The target was the rhodanese domain of tRNA uridine(34) hydroxylase from Corynebacterium diphtheriae. Its binding site combined a hydrophobic patch, bordered by charged loops, with a beta strand whose backbone was available for pairing.

Target sequence: RGDDVVFFDGRNAMEAQIGKFKNAVVPDVRTTHDFIRELESGKYDWMKDKPVVSYCTGGIRCEILSSLMKNRGFKEIYQIDGGIVRYGEKYGNDGL

The starting design, a minibinder of 66 residues: EEPLSEEEYHDLVQEMIRRNVALLRAAPRPPSSVTFPIPPLGMTRRQMRREFERQERYLRRKYGVQ

Predicted complex (target, then binder):
């Protein structure tokens, strides 16, 4: 079941103010280096065995964060394609 | 029909993603990583339900979920 999915907001705190999912885990860090320190501290170890969905504005940072998390034992990481910025593009019938 | 409010939109997108994750976990060979597209703002509730169904059909076909 998908009810135990943790939504992890991989944006910095300022980016997260633009829009967010309810109950998302929002790290209070400004740099990738600080995020690594938090991961190593064990702050997020409780979600290592849970499915995690991460999202960012501008995809490259999300991929880096997902790789860092996988390397530290997070077992199931999914990503959302695009950020809120992509919603400015024309909407059509084509969905998936 | 009225476009979804921002709050309704985020709630429904989170639900769609939870359902998609559940589908992938049920696959015979669950993928190691998937990126989910999210629907644009401005949808009505009816359009969002159609998007749920479209994404479910796509994932079932692509990953062999019956």
């Amino acid at each position: 079941r998908g009810d135990d999915v943790v939504f992890f907001d991989g944006r910095n705190a300022m980016e997260a103010q633009i829009g967010k999912f309810k109950n998302a885990v929002v790290p209070d860090v400004r740099t990738t280096h600080d995020f690594i320190r938090e991961l190593e501290s064990g702050k997020y170890d409780w979600m290592k065995d849970k499915p995690v969905v991460s999202y960012c504005t501008g995809g490259i940072r999300c991929e880096i964060l997902s790789s860092l998390m996988k390397n530290r034992g997070f077992k199931e990481i999914y990503q959302i394609d695009g950020g809120i910025v992509r919603y400015g593009e024309k909407y059509g019938n084509d969905g998936l | 029909e009225e476009p979804l409010s921002e709050e309704e939109y985020h709630d429904l997108v989170q639900e769609m993603i939870r359902r998609n994750v559940a589908l992938l976990r049920a696959a015979p060979r669950p993928p190691s990583s998937v990126t989910f597209p999210i629907p644009p703002l401005g949808m009505t509730r009816r359009q969002m339900r159609r998007e749920f169904e479209r994404q479910e059909r796509y994932l079932r076909r692509k990953y062999g979920v019956q």

All structures and binding outcomes here were computer predictions from a model of the interface, and none was measured.

At the start, the binder's first helix lay across the target's Phe7, Phe21, Val53 and Tyr78, with salt bridges to the target's Lys22 and Glu76. A short binder strand added backbone hydrogen bonds from Val34 and Phe36 to the target's Gln79, and from Phe36 to its Asp81. Each variant was made from the best design so far, the working design, and compared with it.

The first variant changed phenylalanine 36 to methionine and leucine 41 to phenylalanine. Predicted affinity stayed about the same. In the strand, Met36 kept the backbone bonds but rested against the target's Ile80 instead of Tyr78, while Phe41, in a loop, only grazed the target's Gln17. The pose shifted, and the helix gained contact with the target's Gln17 while losing some with Phe7, perhaps an even trade.

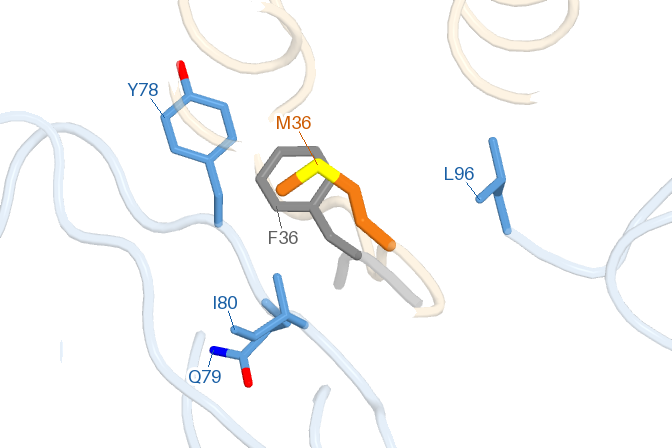
Phenylalanine 36 to methionine, with the old binder laid onto the new pose, the old side chain gray, the new one orange and the target's Tyr78, Gln79 and Ile80 blue. Throughout, dashed lines are the polar contacts of just the one model drawn; a bond that most other predictions lack is treated as absent in the text.

Tyrosine 9 to methionine with valine 34 to glutamine scored level with the starting design. Neither side chain at helix position 9 made a lasting contact. The longer Gln34 reached the target's Tyr78 and kept its backbone bond to Gln79, without evident benefit.

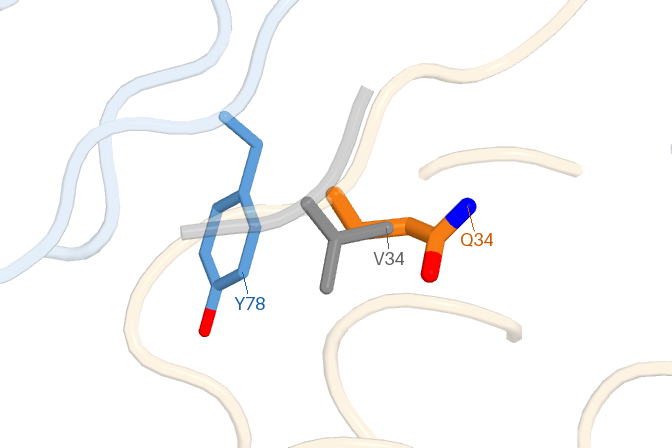
Valine 34 to glutamine beside the target's Tyr78.

With tyrosine 9 to arginine and isoleucine 38 to valine, predicted affinity decreased. Previously, Tyr9 had lacked a steady partner and Ile38 had leaned on the target's Ile80. The variant could not be placed reliably on the target, so there were no new contacts to explain the drop.

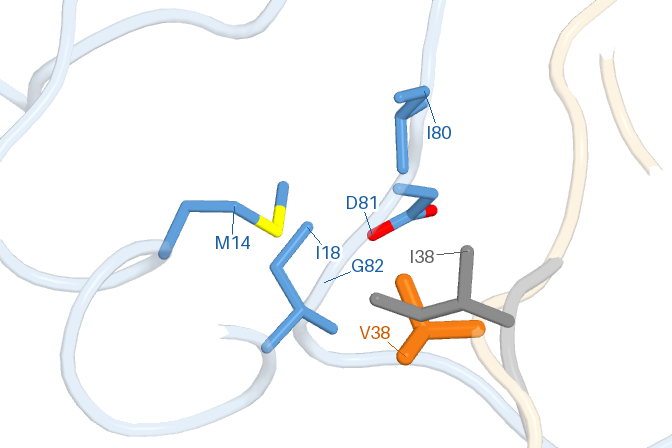
Isoleucine 38 to valine near the target's Ile80, Asp81 and Gly82, with the old binder laid onto the new pose.

Isoleucine 38 to valine was then paired with glutamine 55 to histidine. This variant scored slightly above the start and became the working design. Val38 still touched the target's Ile80 and added a backbone bond to Asp81, plausibly extending the strand pairing, a role that suits valine. In the second helix, His55 gave up a faint contact with the target's Leu96. Since Val38 was tolerated here, Arg9 looked the likelier cause of the previous decrease.

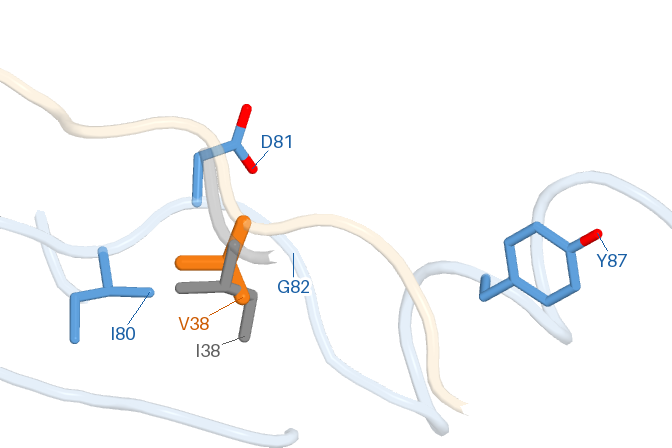
Isoleucine 38 to valine with the target's Ile80, Asp81, Gly82 and Tyr87.

Changing tyrosine 9 to tryptophan and isoleucine 17 to alanine increased predicted affinity, and both helix mutations were kept. Trp9 reached the target's Tyr55, where tyrosine had found no steady contact. Ala17 stayed against the target's Phe7 and Val53 but left Ile80, which the binder's Val13 now touched. A larger ring at one point and less bulk two turns along may have seated the helix better, though neither mutation was tested alone.

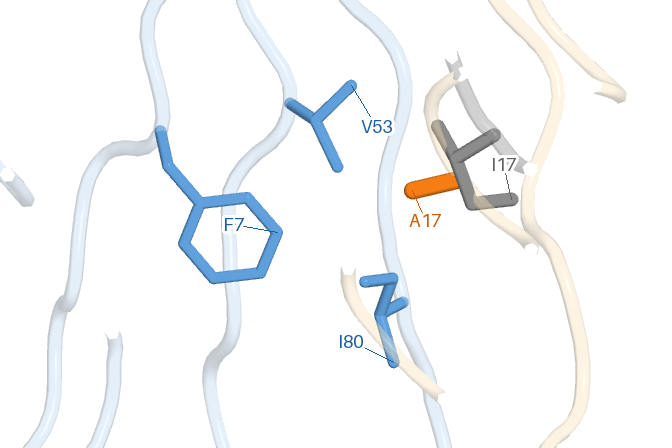
Isoleucine 17 to alanine among the target's Phe7, Val53 and Ile80.

The next variant combined tryptophan 9 to tyrosine, glutamine 14 to tryptophan, valine 34 to glutamine and tyrosine 58 to leucine. It was expected to be a weaker binder. Tyr9 hardly reached the target's Tyr55. Trp14 spread over the target's loop from Lys22 to Ala24 but lost glutamine's hydrogen bond to the Lys22 backbone, and the binder's Asp11 lost its salt bridge to that lysine. Gln34 again met the target's Tyr78, and position 58 moved from its Tyr91 to Leu96. The helix changes were plausible causes, but could not be separated from the rest.

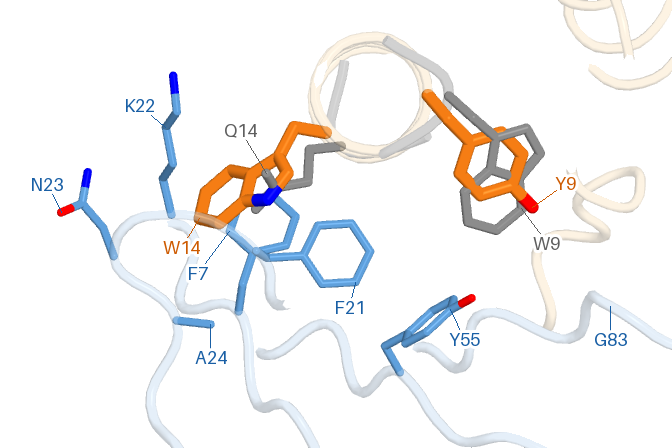
Glutamine 14 to tryptophan and tryptophan 9 to tyrosine near the target's Phe7, Phe21, Lys22 and Tyr55.

Serine 32 to lysine, valine 34 to alanine, proline 37 to arginine and glutamate 53 to arginine came together. The variant scored above the working design and replaced it. Where Ser32 had only brushed the target, Lys32 formed a backbone bond with the target's Ile77, whose backbone also bonded to the binder's Ser33. Ala34 settled against the target's Tyr78. Arg37 exchanged proline's contact with the target's Tyr91 for a light touch on Asp81, and position 53 remained out of contact. Longer strand pairing was a reasonable explanation, possibly helped by removing proline, which fits regular strands poorly.

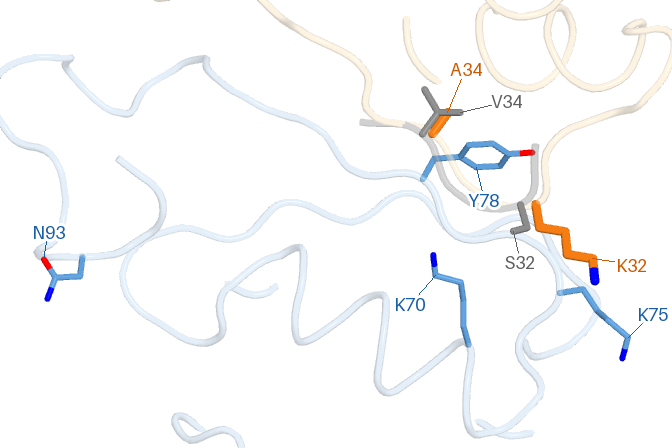
Valine 34 to alanine and serine 32 to lysine with the target's Lys70, Lys75 and Tyr78.

Phenylalanine 36 to leucine with leucine 41 to methionine left predicted affinity essentially unchanged. Leu36 preserved the backbone bonds and the contact with the target's Tyr78, and also reached Val53. Position 41 moved from the target's Ile84 to Val85. An aromatic ring at position 36 seemed dispensable, but neither mutation was kept.

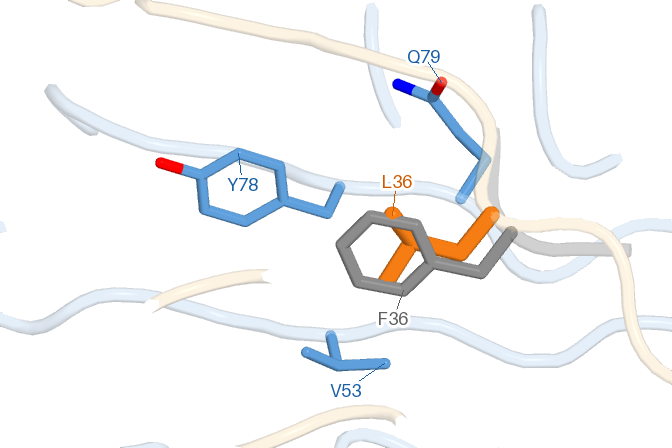
Phenylalanine 36 to leucine beside the target's Val53, Tyr78 and Gln79.

A variant with lysine 32 to serine, alanine 34 to valine, phenylalanine 36 to leucine and arginine 37 to threonine scored below the working design. The backbone bonds at positions 32, 34 and 36 survived, and Ser32 and Thr37 gained hydrogen bonds to the target's Lys70 and Gly95, respectively. However, positions 34 and 36 both lost contact with the target's Tyr78, suggesting that side-chain packing mattered alongside strand pairing.

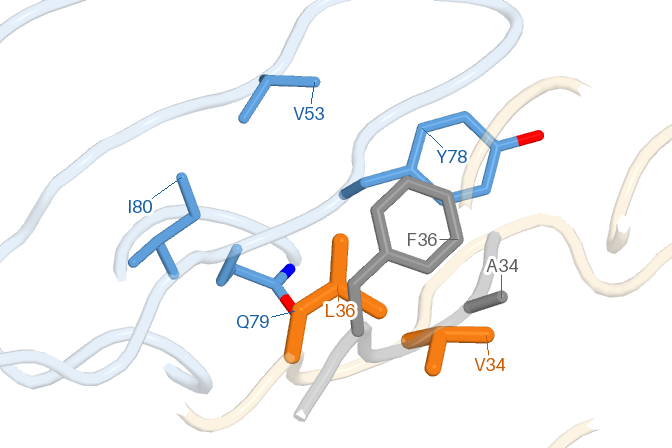
Phenylalanine 36 to leucine and alanine 34 to valine near the target's Val53, Tyr78 and Ile80.

After tryptophan 9 to glutamine and arginine 25 to tyrosine, predicted affinity held steady. Trp9 had been touching the target's Phe21, Tyr55, Gly83 and Ile84, of which glutamine retained only Ile84. Farther along the helix, Tyr25 replaced salt bridges to the target's Asp4 and Glu76 with a hydrogen bond to Glu76 and packing against it and Arg1. New helix contacts around the target's Ile84 and Val85 may have compensated.

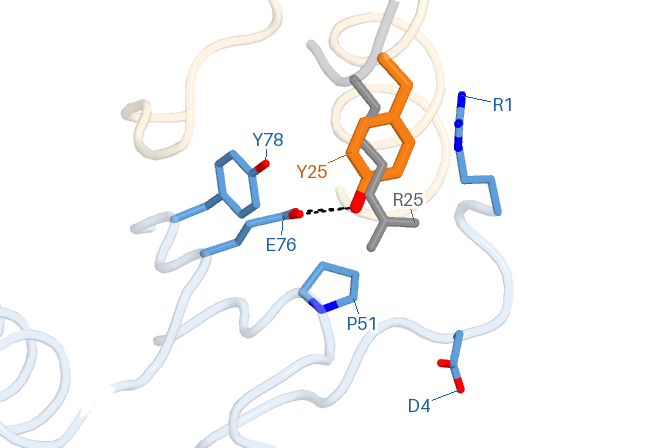
Arginine 25 to tyrosine with the target's Arg1, Asp4, Pro51 and Glu76.

Alanine 22 to glutamate plus alanine 34 to proline also scored on a par with the working design. Glu22, in the helix, bonded to the backbone of the target's Gly2, where alanine had merely skimmed Arg1. Pro34 kept alanine's contacts, but the binder's Lys32 and Ser33 lost their bonds to the target's Ile77, so gains and losses may have cancelled.

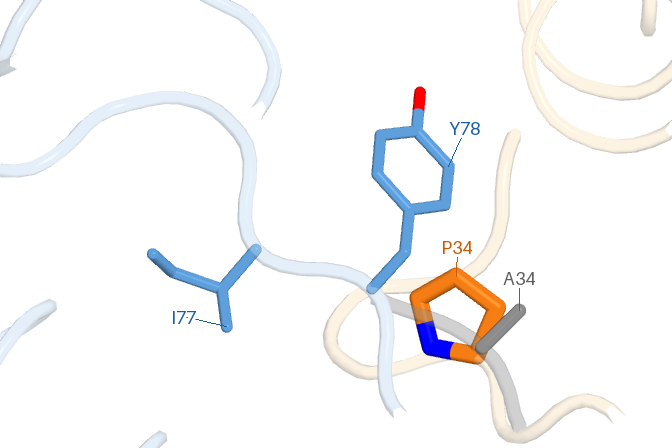
Alanine 34 to proline beside the target's Ile77 and Tyr78.

Aspartate 11 to glutamate, glutamine 14 to methionine, lysine 32 to tyrosine and leucine 41 to valine gave a variant expected to bind about equally well. Glu11 preserved the salt bridge to the target's Lys22, Tyr32 the backbone bond to its Ile77, and Val41 the contact with its Ile84. Met14 still covered the target's Phe7 and Phe21 without glutamine's hydrogen bond, which suggested that this bond was not essential.

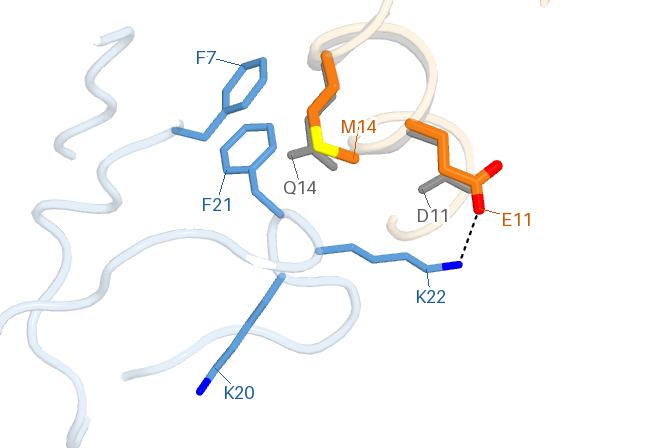
Glutamine 14 to methionine and aspartate 11 to glutamate near the target's Phe7, Phe21 and Lys22.

Glutamate 6 to serine with alanine 34 to valine made little difference to predicted affinity. Early in the helix, Ser6 traded a salt bridge with the target's Lys20 for a hydrogen bond to its Ile18 backbone. Val34 lost the target's Tyr78, and the neighbouring bonds to its Ile77 disappeared. New contacts from the binder's His10 to the target's Ile18 and Gly19 may have offset this.

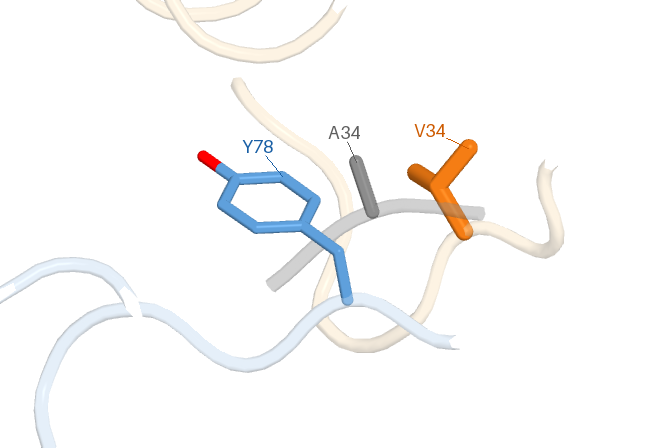
Alanine 34 to valine next to the target's Tyr78.

With serine 33 to glutamine and arginine 37 to asparagine, the design again scored about the same. Gln33 bonded to the target's Lys70 instead of the Ile77 backbone, while Asn37, like arginine, only brushed the target's Asp81. These strand positions appeared to accept other polar side chains.

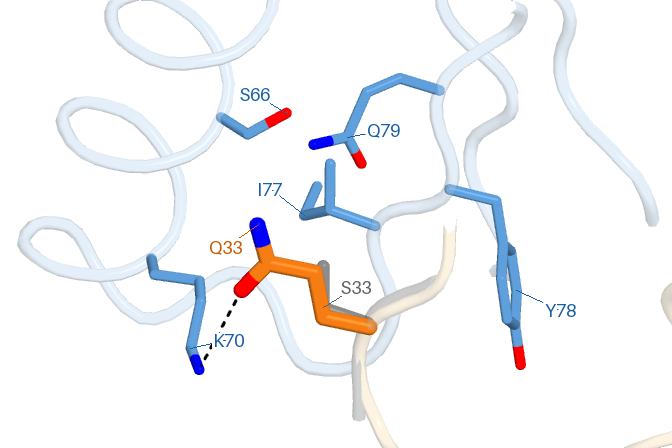
Serine 33 to glutamine with the target's Lys70, Ile77 and Gln79.

The single mutation glutamate 6 to proline slightly increased predicted affinity and was carried forward. The salt bridge to the target's Lys20 gave way to packing against Ile18, and the binder's His10 gained packing and a hydrogen bond with the target's Gly19. Proline is often tolerated near the start of a helix, and its nonpolar ring may have helped this end settle against the target.

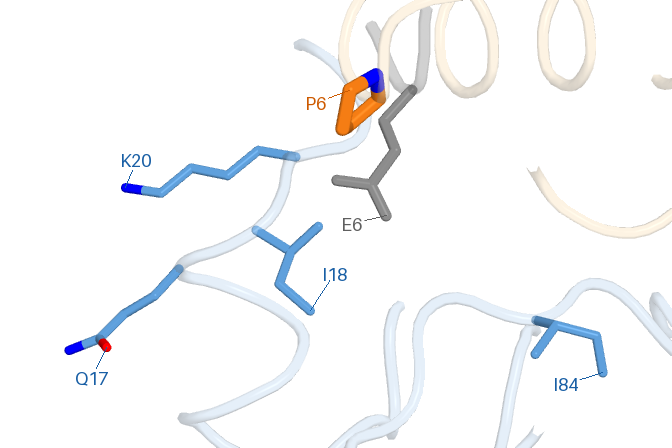
Glutamate 6 to proline near the target's Ile18 and Lys20.

Histidine 10 to threonine, valine 21 to isoleucine, alanine 22 to aspartate and leucine 41 to isoleucine together scored level with the new working design. Thr10 stayed on the same target loop, bonding to the Lys20 backbone instead of Arg11 and Gly19. Ile21 lost the target's Pro51, and Asp22 scarcely reached its Arg1. Position 41, previously free, now met the target's Ile18, Val85 and Asn93, possibly balancing the losses along the helix.

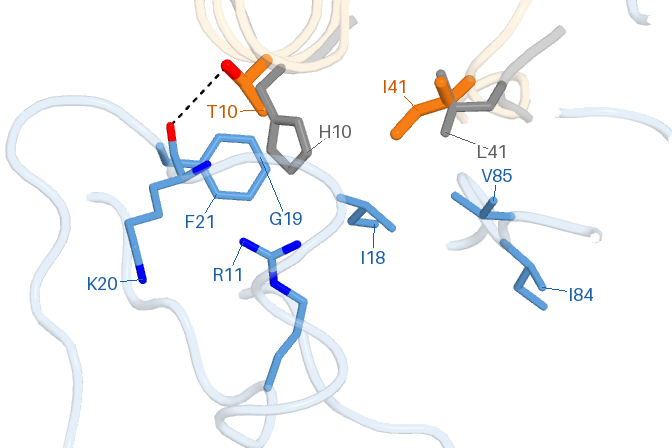
Histidine 10 to threonine and leucine 41 to isoleucine with the target's Arg11, Ile18, Gly19, Lys20 and Val85.

Threonine 35 to glutamate, alone, left predicted affinity about where it was. Threonine had hydrogen bonded to the target's Gln79 and touched Asp81. Glutamate lost that bond and put a negative charge beside the negative Asp81. Such an arrangement is usually unfavorable, and the contacts did not clearly explain why it was tolerated.

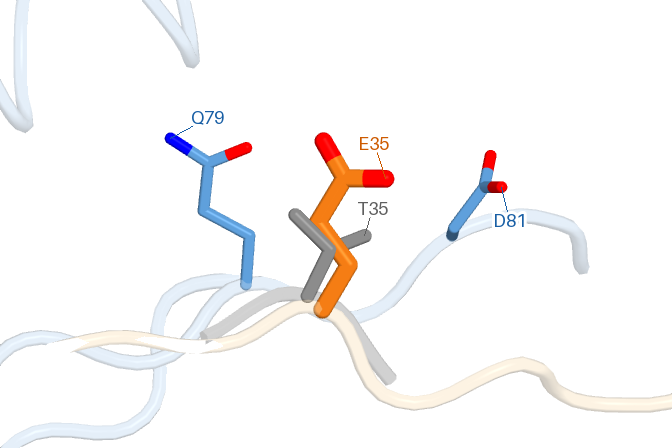
Threonine 35 to glutamate beside the target's Gln79 and Asp81.

Proline 6 to alanine, alanine 34 to valine, arginine 37 to proline and histidine 55 to glutamine produced a variant expected to be a weaker binder. Ala6 still touched the target's Ile18, but Val34 left its Tyr78 for Tyr91 and Asn93. Pro37 lost the salt bridge that arginine had by then formed with the target's Asp81, and both Pro37 and Gln55 lay against its Leu96. Since Val34 had been tolerated earlier, proline's return to the strand was a plausible but unproven contributor.

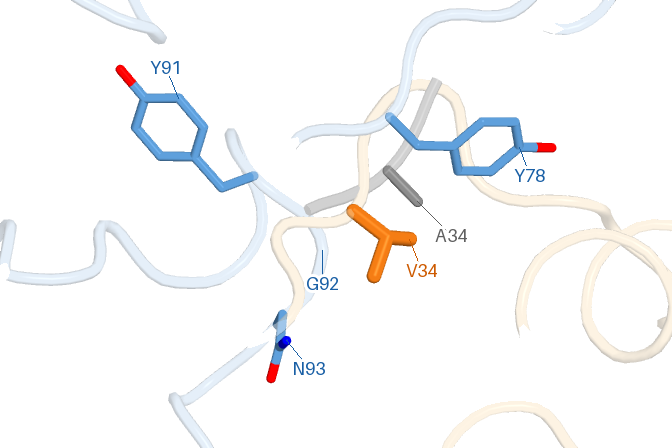
Alanine 34 to valine with the target's Tyr78, Tyr91 and Asn93.

The best design overall was therefore the one that gained Pro6, on top of Trp9, Ala17, Lys32, Ala34, Arg37, Val38, Arg53 and His55. It scored far above the start, and its predicted interface was moderately confident.

Final sequence: EEPLSPEEWHDLVQEMARRNVALLRAAPRPPKSATFRVPPLGMTRRQMRREFRRHERYLRRKYGVQ

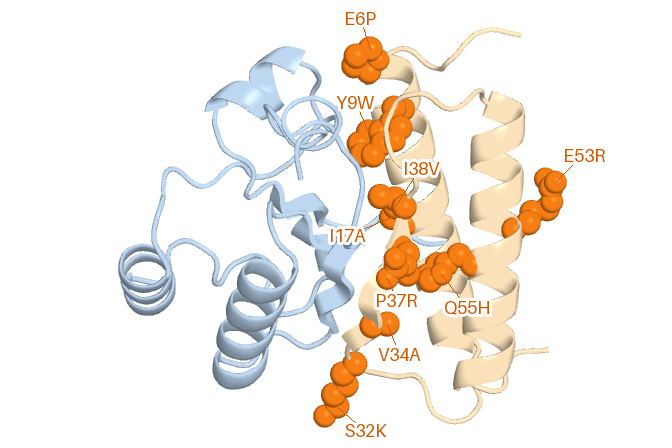
The whole final complex, with the target pale blue, the binder pale orange and the side chains that differ from the start as orange spheres.

For this target, the predictions favored a helix covering the hydrophobic patch. In the best design, Pro6 met the target's Ile18, Trp9 its Phe21 and Tyr55, and a small Ala17 its Phe7 and Val53, while the nonpolar Val21 and Leu24 covered its Tyr78. Trp9 and Ala17 were favored as a pair, although glutamine at position 9 was tolerated in one combination. Glutamine or methionine suited position 14, over the target's Phe7 and Phe21. Polar residues lined the rim, with His10 at the target's Arg11 and Gly19, an acidic residue 11 at its Lys22, and the replaceable Arg25 at its Asp4 and Glu76.

The predictions also favored extended backbone pairing between binder positions 32 to 38 and the target's stretch from Ile77 to Gly83. This went with alanine at 34, a hydrophobic side chain at 36, arginine or asparagine at 37 and valine at 38. The features to avoid, each seen only alongside other changes, were arginine at 9, tryptophan at 14, proline at 37, and a strand that no longer packed against the target's Tyr78.